Shaping a nanobody against Bacillus thymidine kinase

The target was thymidine kinase from Bacillus, an enzyme that phosphorylates thymidine. The site on it combined a largely nonpolar helical stretch, parts of neighbouring strands, a second helix and short loops.

Target sequence: MSKLTVFTGSMFAGKSTALVEAGKKESEEGKTVLFIKPTLDSRYSENEIVTHDGESVRAMVIDHDTQMNIIDFFTIIGADVVLFDEVQFFTDDLVEMVSDLVGDGKTVYVAGLNSDYKLKPFETTTKLMEIADEVKVLTAVCADCAKQGATVTIKTSGSDDRIELGSEDIYKPVCHECYLTSVASSKGGDK

Starting nanobody sequence: QVQLQESGGGLVQAGGSLRLSCAASGNIYRINTMGWYRQAPGKEREFVASITSGGSTNYADSVKGRFTISRDNAKNTVYLQMNSLKPEDTAVYYCAVEAELEPGLFLFRTYWGQGTQVTVSS

The two are predicted to dock like this:
Amino acid sequence: MSKLTVFTGSMFAGKSTALVEAGKKESEEGKTVLFIKPTLDSRYSENEIVTHDGESVRAMVIDHDTQMNIIDFFTIIGADVVLFDEVQFFTDDLVEMVSDLVGDGKTVYVAGLNSDYKLKPFETTTKLMEIADEVKVLTAVCADCAKQGATVTIKTSGSDDRIELGSEDIYKPVCHECYLTSVASSKGGDK
Amino acid sequence: QVQLQESGGGLVQAGGSLRLSCAASGNIYRINTMGWYRQAPGKEREFVASITSGGSTNYADSVKGRFTISRDNAKNTVYLQMNSLKPEDTAVYYCAVEAELEPGLFLFRTYWGQGTQVTVSS
């Protein structure tokens, strides 16, 4: 059965773990399964998707605009299940590619951040969520209050750039309530 | 290791037919997409046709309607039936086989045949 499932949420919410587990389950059911990630994900091994707990699977790397050589293209269309990680790093070209794969009878899973650290939505993730048959919003443990339910990625250091590659060194997950407290504190003032 | 044995090439007059075959053998967990590519002298290797393990096919525009790809999964063999051959079809034809190395690694590798010559005379 063809369908599109989106795993989304903040950094550290387990999106790559959910993606890898979905792919492994499909493989155990006898499906040909292919993991894909964009070239710009240099936080981890280039040809792997690595989960928070250090587990990894091999992944095909394609350009962020979905350009690829013809061998990689036919590898993709030959798979029964195609899983994309870090979809916020792809351009909108991925949305059309995913739609075509589902229309051709493939099962597709995608994982990606829903919004940047200023809560602005990532366009590609949002568009994939709009066409998905199922959207699973994952949460992390809030780095500030330690409760489950973090949905926001905040930047603890580094530049104001929308995209800056990093992990726990410059980002942490927080719940919306702790995010609002963080924003209020940074604005300062006597009250 | 994967070994590919191609056969079926040769010389044929324009309008004629040939059937290529390519059998894969060796220590294979699973064969995925199989296909045919060709390379004419002085040109880059180009895609001709592909077929997935489930039987879905794709063709280069230049061969649609004249060539038919098929496969026998029990024999790990892919075929290319080439009808209405034109001089422009003259090339070395290469079998390409994508195989998974082991369950749970998700590693695909492409293996190439040594090539078989197809020559279409006017």
């Amino acid at each position: 059965m063809s369908k599109l499932t989106v795993f989304t949420g903040s950094m550290f919410a387990g999106k790559s773990t959910a993606l890898v587990e979905a792919g492994k389950k499909e493989s155990e059911e006898g499906k040909t399964v292919l993991f894909i990630k964009p070239t710009l994900d240099s936080r981890y091994s280039e040809n792997e998707i690595v989960t928070h707990d250090g587990e990894s699977v091999r992944a095909m790397v394609i350009d962020h605009d979905t350009q690829m050589n013809i061998i990689d293209f036919f590898t993709i269309i030959g798979a029964d299940v195609v899983l994309f990680d870090e979809v916020q790093f792809f351009t909108d070209d991925l949305v059309e590619m995913v739609s075509d794969l589902v229309g051709d009878g493939k099962t597709v899973y995608v994982a990606g951040l829903n919004s940047d650290y200023k809560l602005k939505p990532f366009e590609t993730t949002t568009k994939l969520m709009e066409i998905a048959d199922e959207v699973k919003v994952l949460t992390a443990v809030c780095a500030d209050c330690a409760k489950q339910g973090a949905t926001v990625t905040i930047k603890t250091s580094g530049s104001d750039d929308r995209i800056e590659l990093g992990s726990e060194d410059i980002y942490k997950p927080v719940c919306h309530e702790c995010y609002l407290t963080s924003v209020a504190s940074s604005k300062g003032g006597d009250k | 290791q994967v070994q590919l044995q191609e056969s079926g090439g040769g010389l044929v007059q324009a309008g004629g037919s040939l059937r290529l075959s390519c059998a894969a053998s060796g220590n294979i967990y699973r064969i995925n997409t199989m296909g045919w590519y060709r390379q004419a002298p002085g040109k880059e290797r180009e895609f001709v046709a592909s077929i997935t393990s489930g039987g879905s096919t794709n063709y280069a525009d230049s061969v649609k309607g004249r060539f038919t790809i098929s496969r026998d999964n029990a024999k790990n063999t892919v075929y290319l039936q080439m009808n209405s051959l034109k001089p422009e079809d003259t090339a070395v034809y290469y079998c390409a086989v994508e195989a998974e190395l082991e369950p749970g690694l998700f590693l695909f590798r492409t293996y190439w045949g040594q090539g078989t010559q197809v020559t279409v005379s006017s």

Residues are numbered sequentially along each chain, not by an antibody scheme. All structures and binding effects were computed, and none was measured. Each variant made one change to the incumbent, the best design so far, and was compared with it.

In the starting model, the binder's framework and CDR2 lay against the target's helical stretch from I70 to G78. CDR3 reached across to the strands, while CDR1 supplied hydrogen bonds.

The first variant was T110S. The binder's T110, in CDR3, had packed against the target's I71. In the presence of T110S, predicted binding appeared diminished. The model found no reliable pose, so the new contacts were unknown. Serine keeps threonine's hydroxyl but lacks its methyl group, which may have been the useful partner for the nonpolar isoleucine.

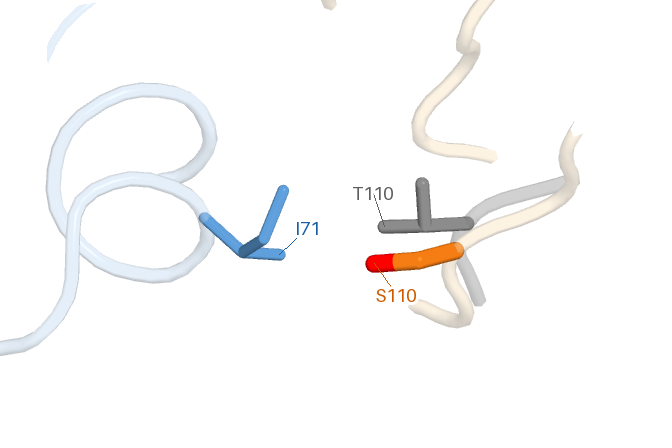
T110S near the target's I71, with the old side chain in gray, the new one in orange and target residues in blue. These views use one predicted model apiece and draw its polar contacts as dashes; the text goes by what most predictions agree on, which may be fewer bonds.

Next came F106N, also in CDR3. The binder's F106 had rested against the target's K24, S27, V33, F35 and V57, bridging a helix and the strands. The computed verdict on F106N was a large loss. No convincing placement of the binder emerged. A small polar amide was probably a poor substitute for a broad ring among valines, a phenylalanine and the carbon chain of a lysine.

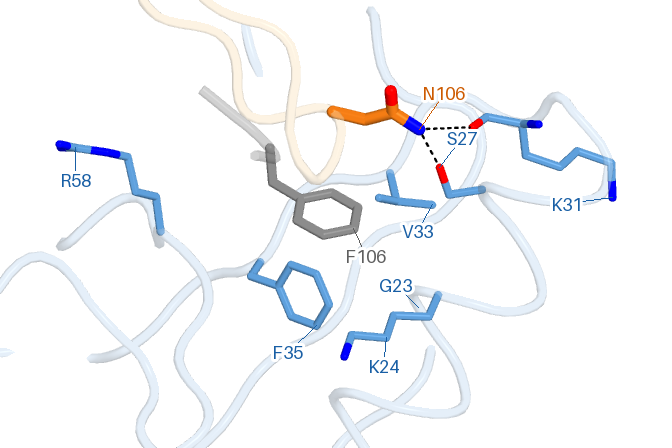
F106N with the target's G23, K24, S27, K31, V33, F35 and R58.

F108N made the same substitution two places along the loop, where the binder's F108 had touched the target's T32, V33, L34 and T75. With F108N, the predicted affinity fell steeply. Again the pose was too uncertain to interpret. The ring had spanned the gap between a strand and the helical stretch, and asparagine plausibly lacked the reach and shape to do so.

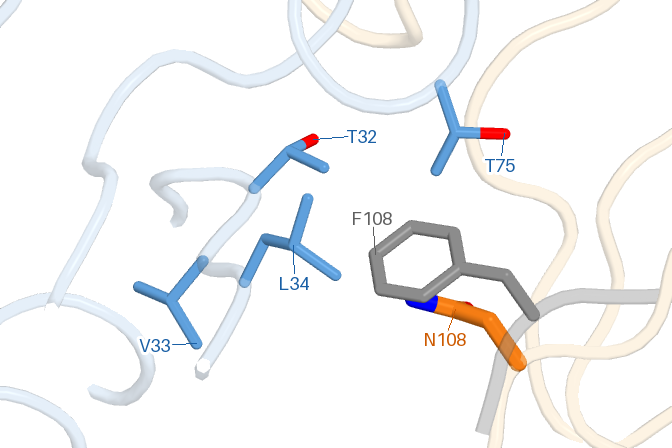
F108N with the target's T32, V33, L34 and T75.

S50G removed a side chain from CDR2, where the binder's S50 had packed against the target's F74. After this change the complex was predicted to form more readily, and the variant became the incumbent. Glycine made no consistent contact itself, but its surroundings shifted. The binder's T33 now touched the target's I77, and its Y37 packed against the target's I70 and hydrogen bonded to that residue's backbone. Meanwhile the binder's R30 lost its bond to the target's K31 backbone, and the binder's F47 and N58 lost contact with the target's I70 and F74, respectively. Removing the serine may have given the target's ring room and let the helix settle differently.

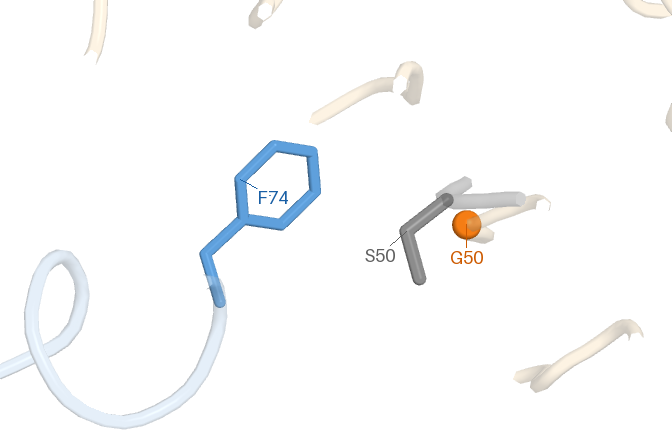
S50G beside the target's F74.

E98I was made on that new background, in which the binder's E98, in CDR3, lay against the target's F74 and T75. The predicted consequence was strengthened binding, so E98I was carried forward with S50G. Isoleucine kept both contacts and added the target's I71. In CDR1, the binder's N32 began to pack on the target's G78 and hydrogen bond to the backbone at T75 and G78. The binder's T33 left the target's I77, and the binder's Y37 gave up its backbone bond to I70 and a contact with F74. Burying a carboxylate costs it its surrounding water, so a branched hydrocarbon probably suited this nonpolar patch better.

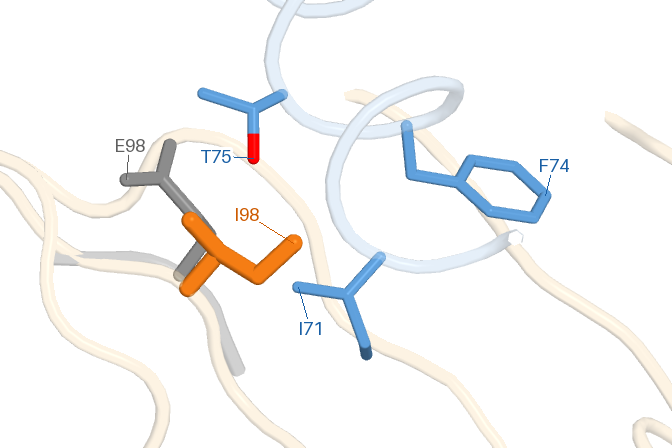
E98I with the target's I71, F74 and T75.

N32D altered the binder's N32, which had just acquired those backbone bonds to the target's T75 and G78 and the packing on G78. Modelled binding after N32D was far worse than that of the incumbent. No dependable pose was obtained. Asparagine can donate hydrogen bonds to backbone carbonyls, which are often exposed where a helix ends. Aspartate is almost the same shape, but it normally cannot donate, and its negative charge would likely be unwelcome beside those oxygens.

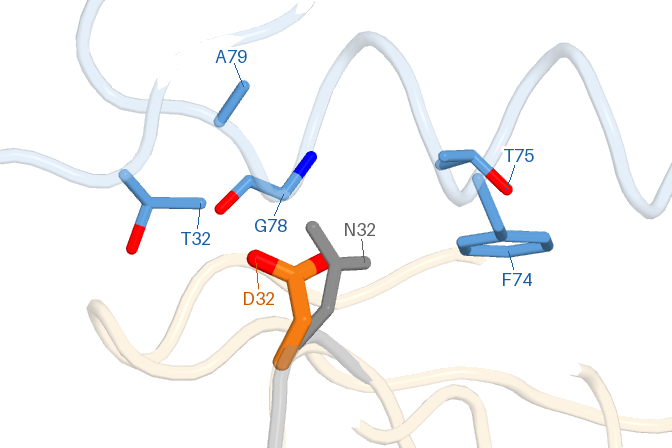
N32D laid onto the earlier design's pose, with the target's T32, F74, T75, G78 and A79.

F106W enlarged the binder's ring that lay against the target's K24, S27, V33, F35 and V57. In its presence, computed binding appeared reduced, though less severely than with asparagine. Tryptophan touched the same target residues, so the contacts alone did not explain the decline. The larger ring may simply have fitted the space less comfortably.

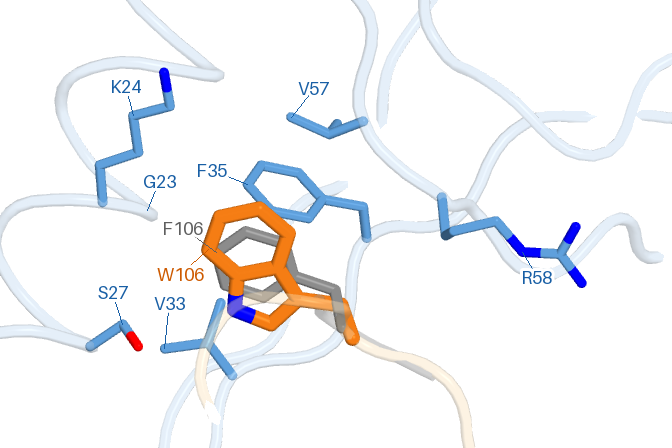
F106W with the target's G23, K24, S27, V33, F35, V57 and R58.

R30L was a change in CDR1. The binder's R30 had hydrogen bonded to the target's T32 and to the backbone of its G30. The prediction for this variant came out as a loss. Leucine packed on the target's T32 but could make neither bond. Elsewhere, the binder's N32 gained packing on the target's T75, while the binder's I98 lost the target's I71. This loop of the target seemed to reward a long hydrogen bond donor more than added nonpolar surface.

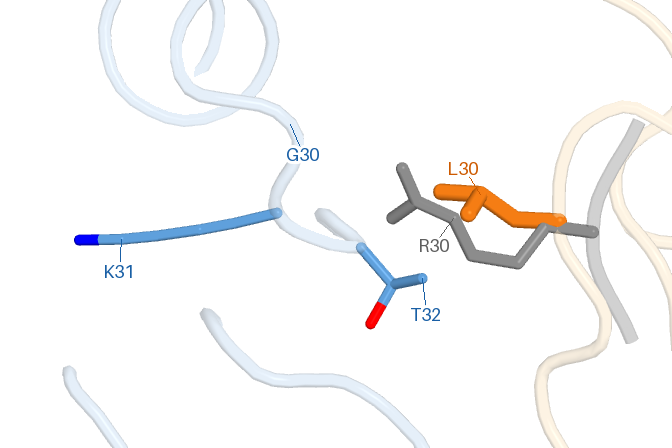
R30L with the target's G30, K31 and T32.

F106L placed an aliphatic side chain where the binder's phenylalanine had met the target's K24, S27, V33, F35 and V57. With F106L, the expected affinity dropped sharply. The model could not settle on a pose. Together, the substitutions here suggested that being hydrophobic was not enough. Leucine and asparagine both fared very badly and tryptophan less so, pointing to a need for a flat aromatic ring of about phenylalanine's size.

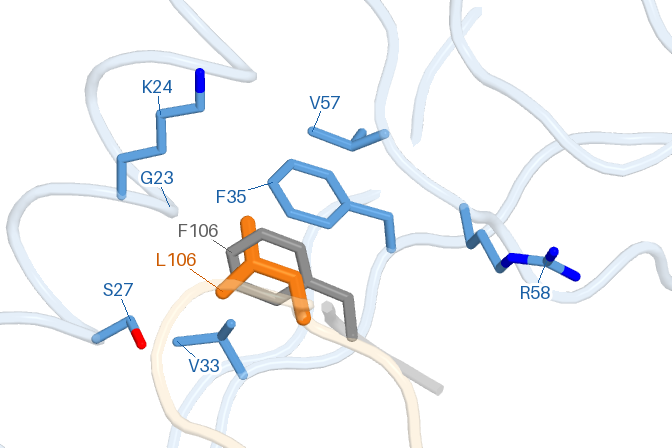
F106L with the target's G23, K24, S27, V33, F35, V57 and R58.

G50W put the largest side chain at the binder's G50, which had only grazed the target's F74. The resulting complex was predicted to form much less readily. Tryptophan did pack against F74, but the binder's T33 lost its own contact with that ring, and the binder's I98 lost the target's I71. Glycine had outperformed both serine and tryptophan, which suggested that bulk here crowded the helix away from its other partners. A new contact can cost more than it brings.

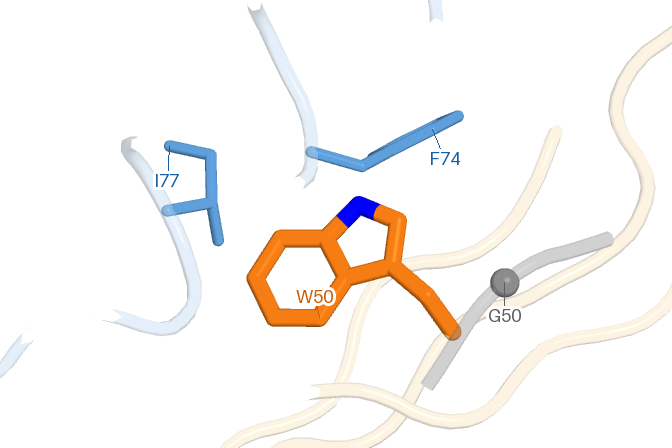
G50W with the target's F74 and I77.

N32H replaced the binder's asparagine that bonded to the target's backbone at T75 and G78 and packed on G78. The computed consequence was greatly weakened binding. Histidine kept the bond to T75 and packed against the target's T75, G78 and A79, but the bond to G78 was gone. Since aspartate had also done badly, the position probably needed both the compact shape of asparagine and its ability to donate to two backbone groups.

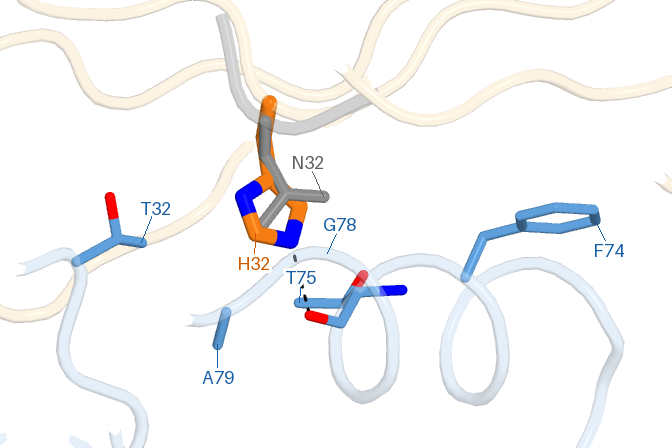
N32H with the target's T32, F74, T75, G78 and A79.

F108L returned to the binder's ring that touched the target's T32, V33, L34 and T75. Predicted binding after F108L fell far short of the incumbent's. Leucine reached only L34 and T75. The binder's R30 also lost its bonds to the target's G30 and T32, and the binder's Y37 came away from the target's I70. A new backbone-to-backbone hydrogen bond between the binder's L105 and the target's R58 did not make up for this. The phenylalanine may have helped to position the wider interface as well as filling its own space.

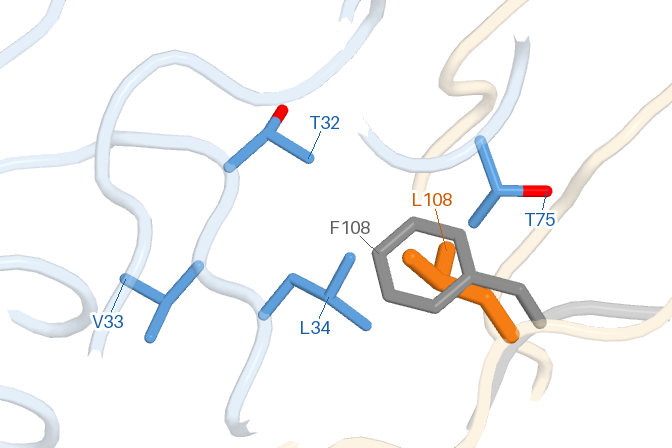
F108L with the target's T32, V33, L34 and T75.

T52R lengthened a CDR2 side chain, the binder's T52, that had packed against the target's I77 and G78. In the presence of T52R, modelled binding appeared severely diminished. No trustworthy pose was available to show why. A glycine on the target lets a partner approach the backbone closely, and a long, charged arginine may not have fitted where the short threonine had.

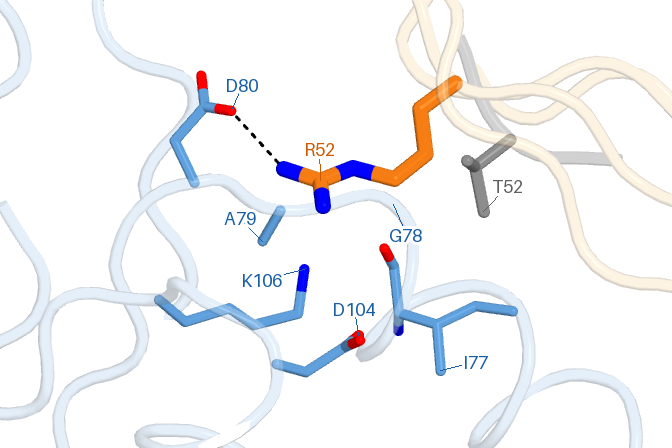
T52R with the target's I77, G78, A79, D80, D104 and K106.

L105Y changed a CDR3 residue of the binder that only brushed the target's R58. The predicted verdict was roughly neutral, and the incumbent stayed. Tyrosine made the same glancing contact. This side chain probably sat at the rim of the interface, where its identity mattered little.

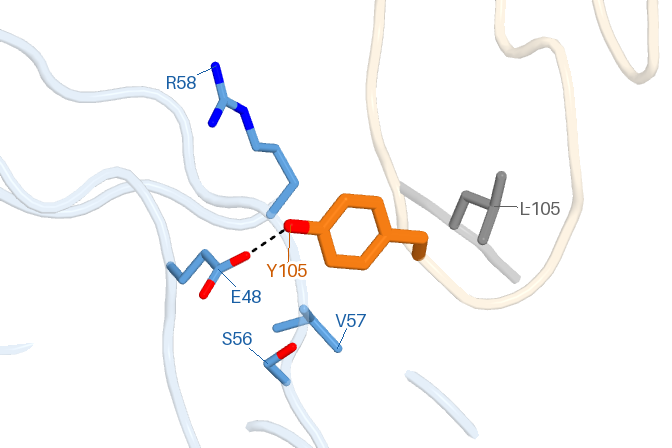
L105Y with the target's E48, S56, V57 and R58.

F108Q put glutamine in place of the binder's ring against the target's T32, V33, L34 and T75. With F108Q, the computed affinity fell, though less than with asparagine or leucine. Glutamine touched only T75, and the binder's N32 lost its bonds to the target's T75 and G78 backbone along with its packing on G78. The contacts did not explain why glutamine was the mildest replacement. Since it beat leucine, hydrophobicity alone could not account for the series, and the ring's shape seemed the likelier requirement.

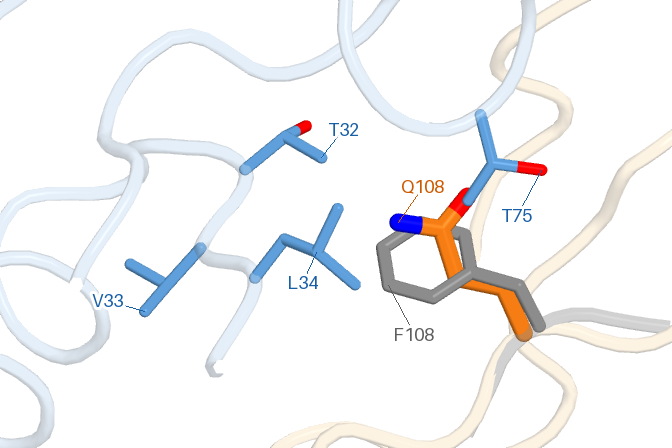
F108Q with the target's T32, V33, L34 and T75.

The best design overall carried S50G and E98I. It was predicted to bind far better than the starting nanobody, with moderate confidence in the modelled interface.

Final nanobody sequence: QVQLQESGGGLVQAGGSLRLSCAASGNIYRINTMGWYRQAPGKEREFVAGITSGGSTNYADSVKGRFTISRDNAKNTVYLQMNSLKPEDTAVYYCAVIAELEPGLFLFRTYWGQGTQVTVSS

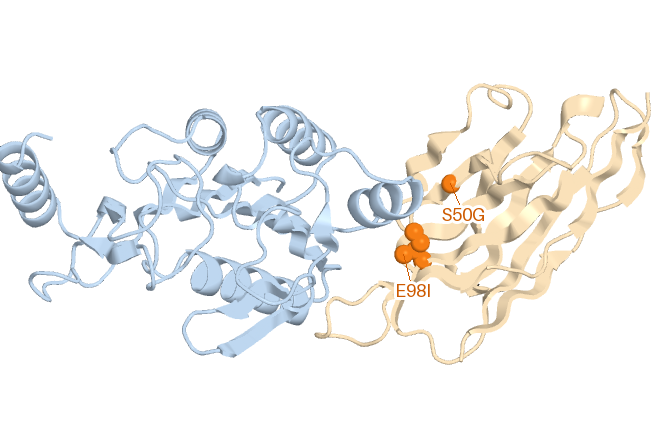
The whole final complex, with the target in pale blue, the binder in pale orange and the side chains that differ from the start as orange spheres.

For this target, the predictions favored phenylalanine at binder positions 106 and 108, one bridging the target's K24 and S27 to V33, F35 and V57, the other lying between its T32 to L34 segment and T75. Against the target's nonpolar helix, they favored isoleucine at binder position 98, threonines at 52 and 110, and glycine at 50 to leave room for the target's F74. At the polar edges, they favored hydrogen bond donors on the binder: asparagine at 32 for the target's T75 and G78 backbone, and arginine at 30 for its G30 and T32. Binder position 105 tolerated either leucine or tyrosine. The predictions argued against replacing either phenylalanine, adding bulk at 50 or 52, placing an acid at 32 or 98, and trading the donors' hydrogen bonds for extra packing.